Reading an antibody interface with a Crinkler effector domain

The target is a Crinkler effector protein N-terminal domain-containing protein from the fungal family Glomeraceae, possibly just one domain of it.

Target sequence: MSTVGMPIRLWCLVRGCSSAFKVVIGDGNDIDDLKEAISNKLPNDVKAIQLVLWRVNIDQSQIKATSIDDILNDEDKLEISGLTIGEAFPSIEGNNVRVIVEVPVFAEQPSASGK

The binder is an antibody Fv, which starts as: VH: QVQLQQSDAELVKPGASVKISCKASGYTFTVFDIHWVKQKPEQGLEWIGYINPNDGDTKYNEKFKGKATLTADKSSSTAYMQLNSLTSEDSAVYFCKMYPFDYWGQGTTLTVSS VL: DIVMTQSQKFMSTSLGNRVSVTCKASQNVHKNLAWFQQKPGQSPKTLIYSASIRLSGVPDRFTGSGSGTDFTLTINNVQSEDLAEYFCQQDLRQQFTFGGGTKLEIK

Backbone model:
């Protein structure tokens, strides 16, 4: 995946974890590109297509105090594959968590390393 | 391939302390919390707590506050659990687990015997 | 604290049968419930999370159902390798508690 447009840092959190992580992605990239960038931070057996993403805006100091079930809305689910990051996140300031990542199904564990 | 490798079984005397390690590999250590679970023979599982390896923040089951101390070392990708003031009630198998994924350490058997 | 109760401590069945393991939460946990399998001498293994979502590599004869306070793990067409103890776990609000477990024996 190549960066399209202006690079931005997007803070993500796996649902249930307390540790946010950062991905770098272009504002011209789309949601499928974002899923791939996120999957590269996850265990090798998690595939990008498995990910469910929600748009949020959580101060990192509030992660542990936030009930994720209370803030996830169906309208904020990032389901439109061709939506660009710039369209989905028209303004990103600081280091707030902007994406919740859910892995509904763990991928099969990798066998020997591939060639 | 994700692996959580725990330290060897321990035989210790009451009143001592022990430090159990959990070395992670196959993923970015700081991204996911490490959970610790206790299992006594013929009893269920008890959640002890978790540590955020990025900043060292912890959360404990109230039953284990003062008993367990969780730490992490980013440079060695290793999480630690120290158990203090050991009694026979602390004899158990202890597991580390990467949350929310299904990767468990192999377990560390602790035997507290006089 | 949220208490997870598995009222059936032991269950016995025959190959090919269907069994249901139940789990009750003392408070509404929505769908924040996982099922684990633990075979003798092994670490626990996650079968199901979010009440009904099966992990990759788990046979489709294992199904989870329920929400709120009442949950069921159903094992269809029981096989000899299903001899294990089964635990539920809630993870609402990052406070984790396990049920007491249900040991499944195969006749």
């Amino acid at each position: 995946m190549s960066t399209v447009g202006m690079p931005i840092r997007l803070w993500c959190l796996v649902r249930g974890c307390s540790s946010a992580f950062k991905v770098v992605i272009g504002d011209g990239n789309d949601i499928d590109d974002l899923k791939e960038a996120i999957s590269n931070k996850l265990p090798n057996d998690v595939k990008a297509i498995q990910l469910v993403l929600w748009r949020v805006n959580i101060d990192q100091s509030q992660i542990k105090a936030t009930s994720i079930d209370d803030i996830l809305n169906d309208e904020d689910k990032l389901e439109i594959s061709g939506l660009t990051i710039g369209e989905a996140f028209p303004s990103i300031e600081g280091n707030n968590v902007r994406v919740i990542v859910e892995v509904p199904v763990f991928a099969e564990q990798p066998s020997a390393s591939g060639k | 391939q994700v692996q959580l490798q725990q330290s060897d079984a321990e035989l210790v005397k009451p009143g001592a302390s022990v430090k159990i390690s959990c070395k992670a590999s196959g993923y970015t250590f700081t991204v996911f919390d490490i959970h610790w679970v206790k299992q006594k023979p013929e009893q269920g599982l008890e959640w002890i707590g978790y540590i955020n390896p990025n900043d060292g923040d912890t959360k404990y089951n109230e039953k284990f506050k003062g008993k367990a101390t969780l730490t992490a070392d980013k440079s060695s990708s290793t999480a630690y659990m120290q158990l203090n003031s050991l009694t026979s009630e602390d004899s158990a198998v202890y597991f580390c687990k990467m949350y929310p994924f299904d990767y468990w350490g192999q377990g560390t058997t602790l035997t507290v015997s006089s | 604290d949220i208490v997870m109760t598995q009222s059936q401590k032991f269950m016995s069945t025959s190959l090919g049968n269907r069994v249901s393991v139940t789990c009750k939460a003392s408070q509404n946990v929505h769908k924040n419930l996982a099922w684990f399998q633990q075979k003798p001498g092994q670490s626990p293994k996650t079968l199901i999370y979010s009440a009904s979502i099966r992990l990759s590599g788990v046979p489709d004869r294992f199904t989870g159902s329920g929400s709120g306070t009442d949950f069921t793990l159903t094992i269809n067409n029981v096989q000899s390798e299903d001899l294990a103890e089964y635990f539920c776990q809630q993870d609402l609000r990052q406070q984790f508690t396990f049920g007491g477990g249900t040991k499944l024996e195969i006749k």

Numbering runs sequentially along each chain. The site consists largely of target loops, around Gly16 to Ala20, Leu42 to Asp45 and Val103 to Glu108, with helical residues such as Lys41 and Lys64 alongside. All structures and binding effects here are computed predictions, not laboratory measurements. Each variant is made from the best design so far and compared with it.

1. Do heavy-chain Asp57Ser and light-chain Ser56Thr hurt or help binding? They are predicted to hurt. Asp57, in CDR-H2, forms a salt bridge with target Lys64, while light-chain Ser56 only grazes target Ala107 and Glu108. The variant cannot be placed reliably on the target. Losing the charge pair is a plausible cause, though the two mutations are not separated. The starting design stays.

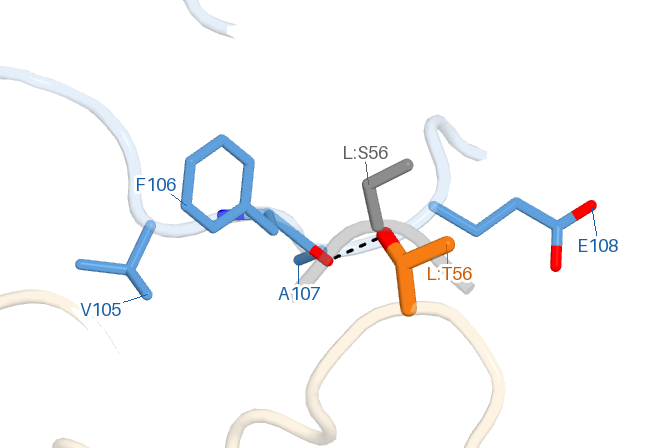
Light-chain Ser56Thr beside target Val105 to Glu108, with the old side chain gray, the new one orange and target residues blue. Dashes in these pictures mark polar contacts in a single prediction; the text goes by what most predictions agree on, which may be fewer bonds.

2. Does heavy-chain Phe101Leu compromise recognition of the target? No, predicted recognition improves. In CDR-H3, the phenylalanine rests against target Pro43, Val46, Val103 and Phe106, whereas leucine keeps only Pro43 and Val103. Hydrogen bonds rearrange elsewhere, including a new one from the heavy-chain Thr30 backbone to target Ser19. A smaller hydrophobic residue may let the neighbouring loops settle better. Leu101 is carried forward.

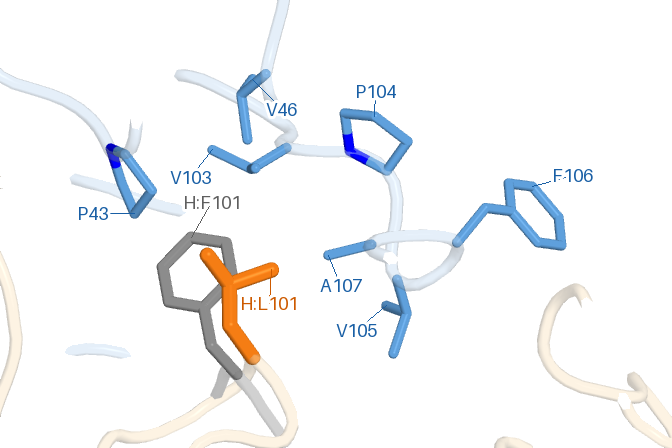
Heavy-chain Phe101Leu with target Pro43, Val46, Val103 and Phe106.

3. How does predicted affinity change with heavy-chain Gly26Ile and Thr28Asp? It falls. In CDR-H1, Gly26 skims target Leu42 to Asn44, and Thr28 lies against target Lys41 and hydrogen-bonds to its backbone. Neither replacement keeps a lasting contact, and the binder shifts on the target, suggesting that this loop no longer seats as well. Both mutations are dropped.

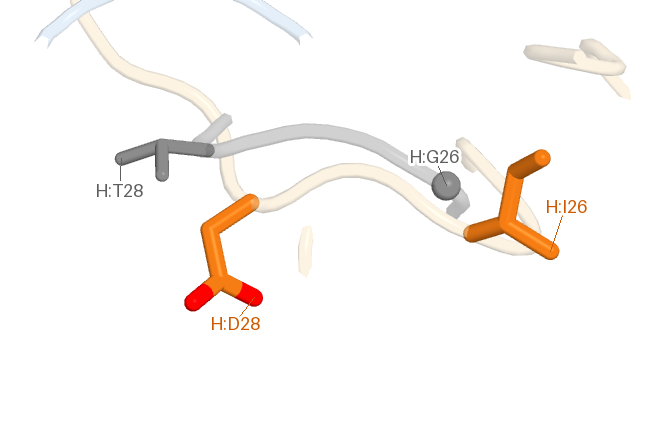
Heavy-chain Gly26Ile and Thr28Asp, with the old binder laid onto the new pose and no target residue close enough to draw.

4. Before ordering heavy-chain Asn54Asp with Asp57Asn, should you expect them to hurt binding? Yes, predicted binding suffers badly. Asn54 lightly touches target Trp11, Ser19 and Ala20, and Asp57 pairs with target Lys64. With the negative charge moved along CDR-H2, no dependable pose emerges. An acid at position 54 apparently cannot stand in for the one at 57, and the pair is discarded.

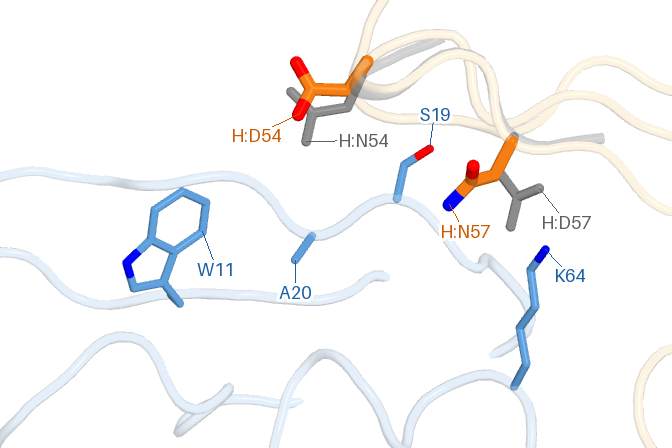
Heavy-chain Asn54Asp and Asp57Asn with target Trp11, Ser19, Ala20 and Lys64.

5. True or false: heavy-chain Gly26Ile alone strengthens binding. False; predicted binding gets weaker. Isoleucine merely brushes target Pro43, while its heavy-chain neighbours lose their grip: Tyr27 leaves Pro43, Val31 leaves target Lys41, and Thr28 loses its backbone hydrogen bond to that lysine. Glycine may permit a loop shape that bulkier residues cannot adopt, and it stays.

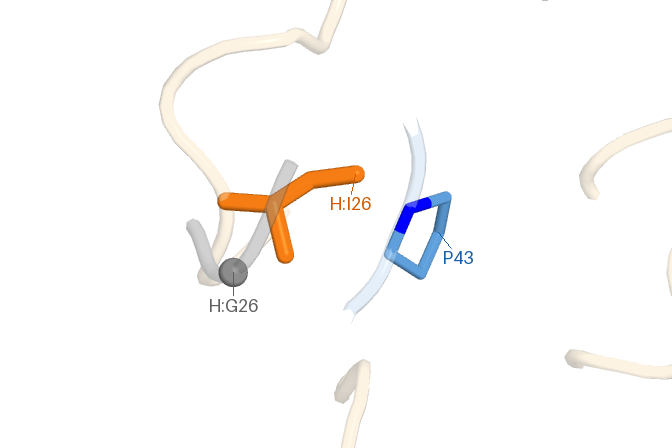
Heavy-chain Gly26Ile beside target Pro43.

6. Do heavy-chain Phe32Tyr and Asn52Gln strengthen the binder's hold? No, modelled binding gets much weaker. Phe32 nestles among target Val14, Cys17, Leu42 and Pro43, and Asn52 hydrogen-bonds to target Ser19 and the Ser18 backbone. The variant has no trustworthy pose. A hydroxyl in a nonpolar patch could be responsible, as could an amide that now reaches too far. Neither is kept.

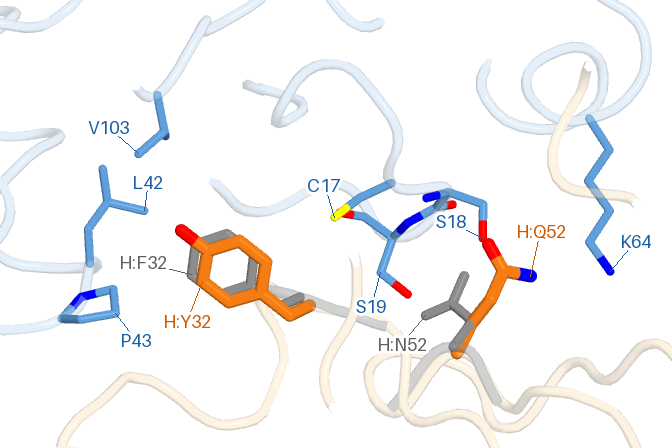
Heavy-chain Phe32Tyr and Asn52Gln with target Cys17, Ser18, Ser19, Leu42 and Pro43.

7. Do heavy-chain Asn52Leu and Asp57Thr help or hurt? They hurt predicted binding severely, leaving the bound arrangement uncertain. Leucine's side chain cannot make asparagine's hydrogen bonds to target Ser18 and Ser19, and threonine has no charge to offer target Lys64. CDR-H2 probably loses both polar anchors at once, and the variant is set aside.

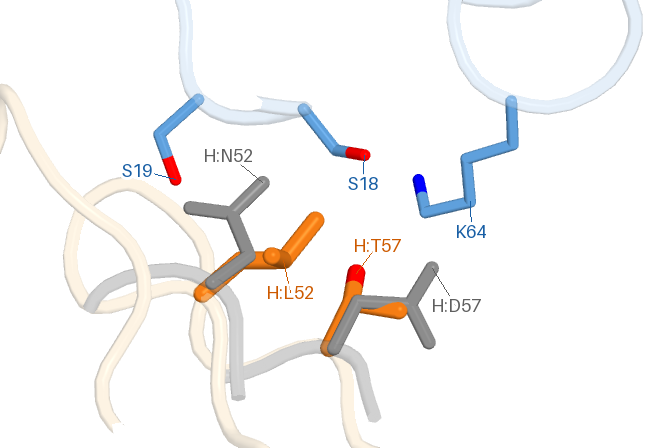
Heavy-chain Asn52Leu and Asp57Thr with target Ser18, Ser19 and Lys64.

8. Does heavy-chain Asn52His compromise recognition? Yes, predicted recognition is badly compromised, and no convincing complex forms. This time the effect belongs to position 52 alone. Histidine can form hydrogen bonds, so polarity seems insufficient: target Ser18 and Ser19 probably suit the size and geometry of asparagine's small amide. Asn52 stays.

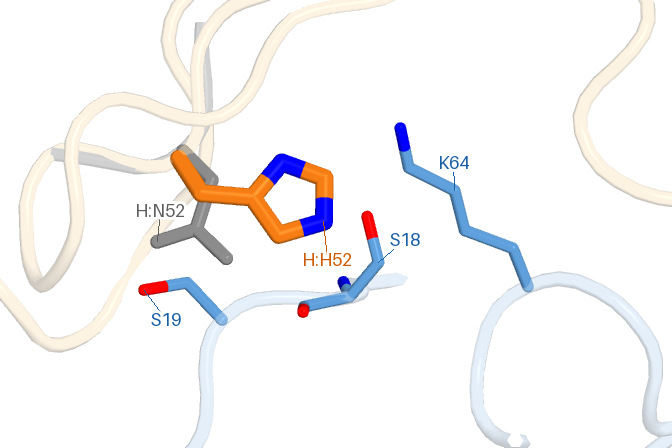
Heavy-chain Asn52His with target Ser18, Ser19 and Lys64.

9. What happens to predicted affinity with light-chain Leu55Ala and Ser56Ile? It rises. In CDR-L2, alanine keeps leucine's contact with target Val105 and adds Ala107. Isoleucine lies against target Phe106, as serine does, but its backbone now hydrogen-bonds to the backbones of Val105 and Ala107. The pair seems to bring the two main chains into closer alignment. Both mutations are carried forward.

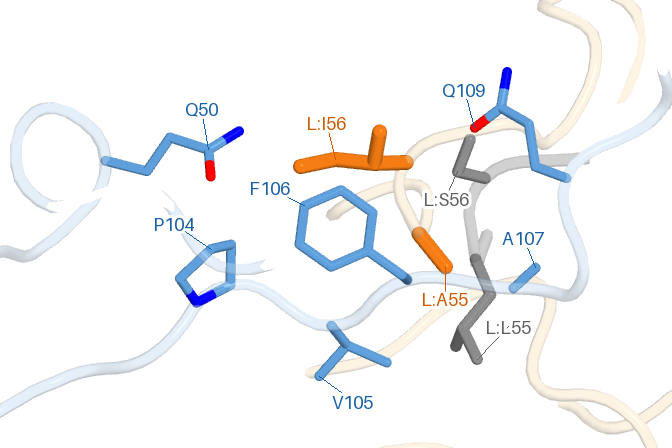
Light-chain Leu55Ala and Ser56Ile with target Pro104, Val105, Phe106 and Ala107.

10. If heavy-chain Asn52Ile and Tyr103Glu go on the order sheet, does binding suffer? Yes, it is predicted to. Isoleucine touches target Ser18 but gives up asparagine's hydrogen bond to Ser19. Tyr103 leans on target Pro43 and hydrogen-bonds to Asp45, whereas glutamate puts a negative charge beside that acid. Repulsion and lost hydrogen bonds may both contribute. Neither mutation is adopted.

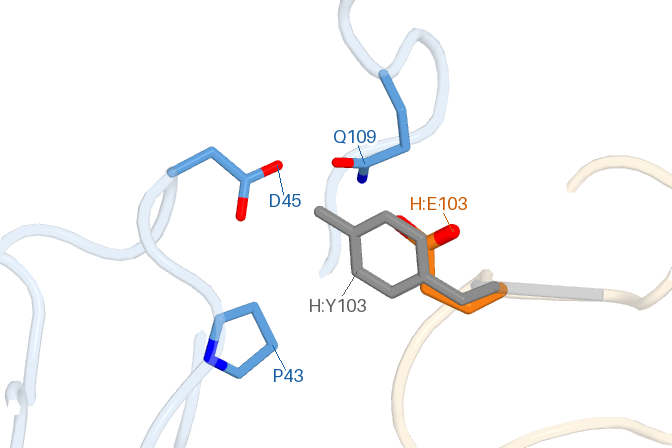
Heavy-chain Tyr103Glu with target Pro43, Asp45 and Gln109.

11. True or false: heavy-chain Thr28Asn strengthens binding. False; predicted binding is essentially unchanged. Threonine sits against target Lys41 and shares a backbone hydrogen bond with it, while asparagine hardly reaches it. Heavy-chain Tyr103 also slips off target Pro43. These losses appear to cost little, a reminder that a visible contact need not be essential. The best design so far keeps Thr28.

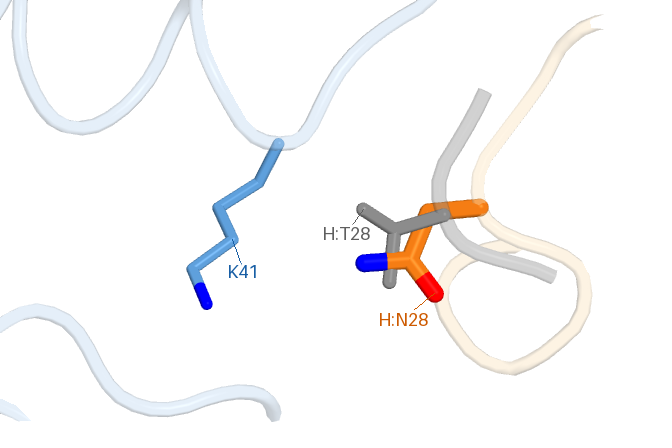
Heavy-chain Thr28Asn beside target Lys41.

12. Do heavy-chain Gly26Trp and light-chain Ile56Leu tighten the hold on the target? No, computed binding gets weaker. Despite its size, tryptophan only grazes target Pro43. Leucine preserves isoleucine's contacts and adds target Pro104, although light-chain Ala55 loses target Ala107. Replacing glycine is a reasonable suspect given variant 5, but leucine may share the blame. Both are dropped.

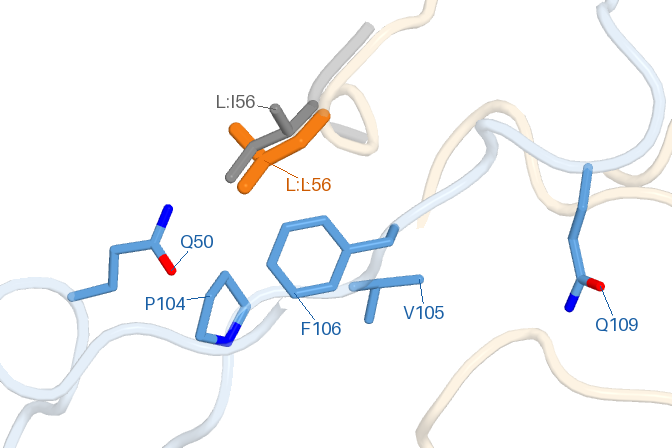
Light-chain Ile56Leu with target Gln50, Pro104, Val105 and Phe106.

13. Does light-chain Asp91Ser hurt or help? It is predicted to help. Neither residue at this CDR-L3 position makes a sustained contact with the target, so local contacts do not explain the gain. The effect may be indirect: heavy-chain Leu101 now meets target Val105, heavy-chain Tyr103 meets target Glu108, and light-chain Gln42 meets target Pro110. Ser91 is carried forward.

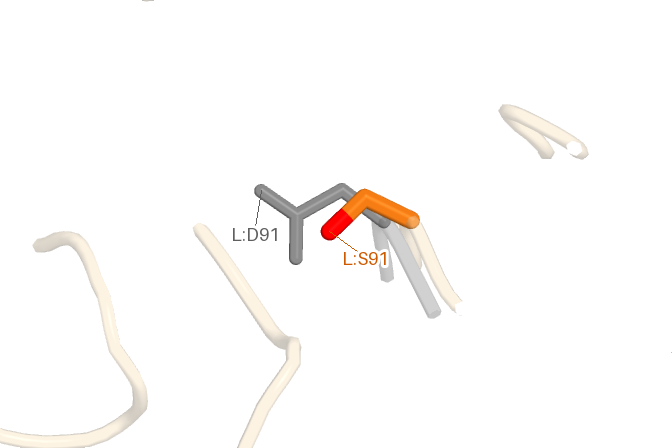
Light-chain Asp91Ser, with no target residue near enough to draw.

14. Do heavy-chain Phe32Tyr and light-chain Tyr49Ser compromise recognition? Yes, predicted recognition deteriorates sharply. Tyr32 keeps all of phenylalanine's packing partners, but serine at framework position 49 loses the ring's contact with target Val105. CDR-H3 also loses contacts with target Val105 and Glu108. Removing the ring may loosen this whole side, though both variants containing Phe32Tyr fare very poorly, so its hydroxyl remains suspect. Neither is retained.

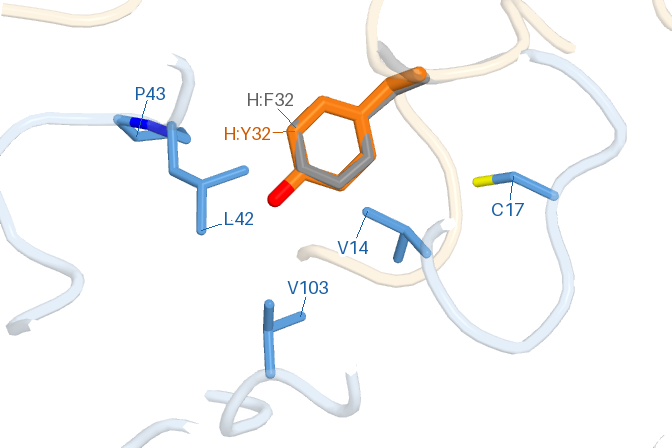
Heavy-chain Phe32Tyr among target Val14, Cys17, Leu42, Pro43 and Val103.

15. Which way does predicted affinity move with heavy-chain Tyr27Asp and Asp33Gln? It falls. Tyr27 covers target Leu42 and Pro43, contacts that aspartate loses. Gln33 still touches target Cys17 and hydrogen-bonds to Ser18, but lacks Asp33's bonds to the Ser18 and Ser19 backbones. New contacts elsewhere apparently fail to offset a looser CDR-H1, and the variant is discarded.

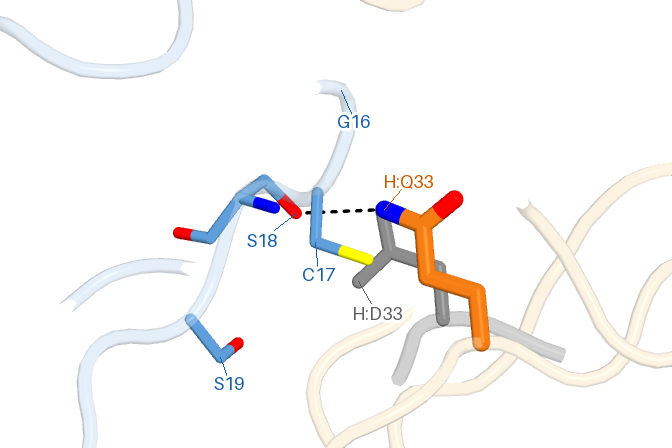
Heavy-chain Asp33Gln with target Gly16, Cys17, Ser18 and Ser19.

16. Before you order heavy-chain Tyr50Lys with Leu101Arg, do you expect them to harm binding? Yes, predicted binding suffers greatly. Tyr50 rests on target Ser18 and Lys64, while lysine scarcely meets Ser18. Arg101 gains a salt bridge to target Asp45 and a hydrogen bond to the Pro104 backbone, but loses leucine's contacts with Pro43 and Val105. Positive charge near Lys64, or amid nonpolar residues, may cost more than the new bonds return. Both are dropped.

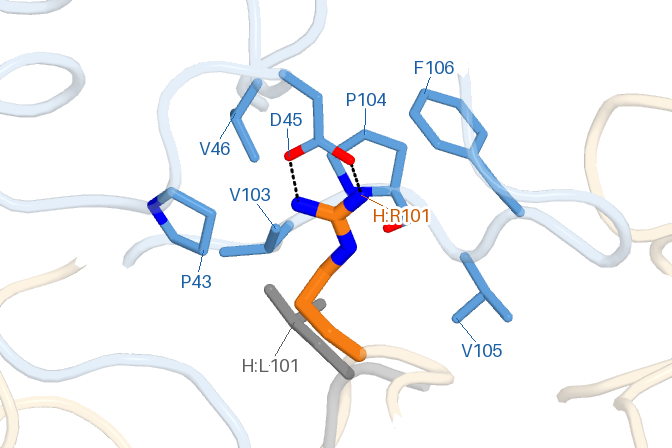
Heavy-chain Leu101Arg with target Pro43, Asp45 and Val103 to Phe106.

17. True or false: light-chain Ile56Ser strengthens binding. False; modelled binding weakens. Serine retains the backbone bonds to target Val105 and Ala107 and the contact with Phe106, so these do not require isoleucine. However, heavy-chain Leu101 loses target Val105, and heavy-chain Tyr103 loses target Glu108. The reversal indicates that isoleucine itself contributes, perhaps by steadying this target loop. Ile56 stays.

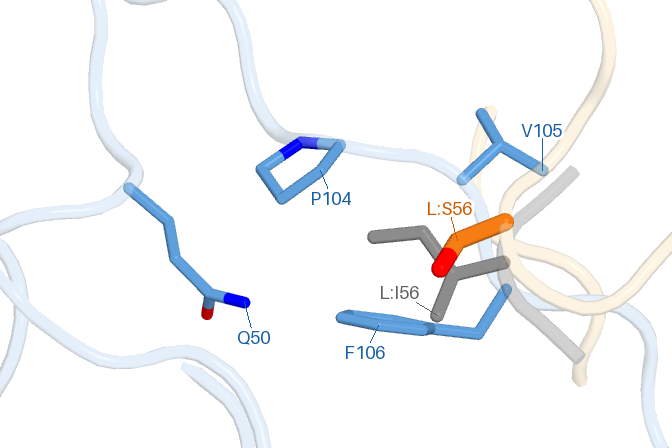
Light-chain Ile56Ser with target Gln50, Pro104, Val105 and Phe106.

18. Do heavy-chain Asn54Arg and light-chain Leu92Tyr strengthen the binder's hold? Yes, predicted binding strengthens. Where asparagine only skims target Ser19 and Ala20, arginine lies against Trp11 and hydrogen-bonds to Gln60 and the Ala20 backbone. Leu92 has no stable contact, while tyrosine brushes target Ser67 and Asp70, and light-chain Asn32 gains a hydrogen bond to target Asp69. Arginine's reach looks useful, but either mutation could supply the gain. Both are kept.

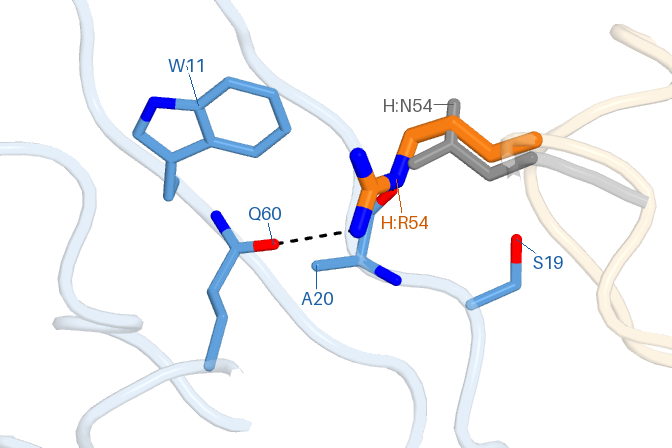
Heavy-chain Asn54Arg with target Trp11, Ser19, Ala20 and Gln60.

The best design overall is variant 18, which carries heavy-chain Asn54Arg and Phe101Leu with light-chain Leu55Ala, Ser56Ile, Asp91Ser and Leu92Tyr. It is predicted to bind far better than the start, with a confidently modelled interface.

Final sequence: VH: QVQLQQSDAELVKPGASVKISCKASGYTFTVFDIHWVKQKPEQGLEWIGYINPRDGDTKYNEKFKGKATLTADKSSSTAYMQLNSLTSEDSAVYFCKMYPLDYWGQGTTLTVSS VL: DIVMTQSQKFMSTSLGNRVSVTCKASQNVHKNLAWFQQKPGQSPKTLIYSASIRAIGVPDRFTGSGSGTDFTLTINNVQSEDLAEYFCQQSYRQQFTFGGGTKLEIK

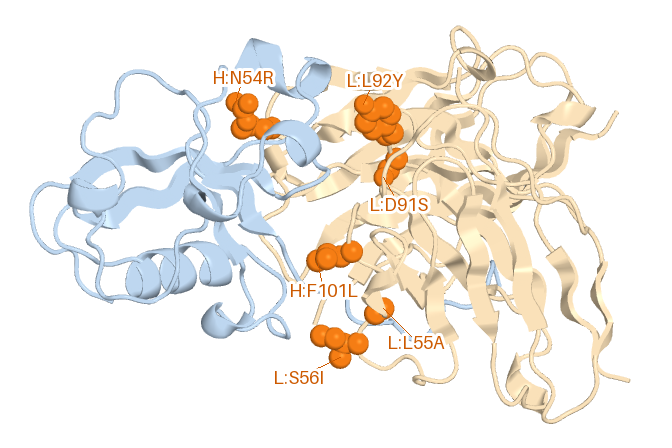
The whole final complex, with the target pale blue, the binder pale orange and side chains that differ from the start as orange spheres.

So what does this target want from a binder? At target Ser18 and Ser19, the predictions favor short hydrogen-bonding side chains: heavy-chain Asn52 most clearly, and probably Asp33. They also favor an acid at heavy-chain position 57, facing target Lys64, although that evidence comes from paired mutations. Heavy-chain Arg54 with light-chain Tyr92 extends the interface toward target Trp11, Gln60 and Asp69.

Around target Pro43, the favored designs keep the heavy-chain rings of Tyr27, Phe32 and Tyr103, with a moderately sized hydrophobic leucine at position 101. Along target Val105 to Ala107, they use light-chain Tyr49, a small Ala55 and a branched Ile56, combining nonpolar packing with backbone hydrogen bonds. Serine is preferred to aspartate at light-chain position 91, even without direct contact.

On the heavy chain, the predictions argue against bulk at Gly26 and against replacing Asn52. More tentatively, they discourage a hydroxyl on Phe32, an acid at position 103 beside target Asp45, and positive charges introduced together at positions 50 and 101.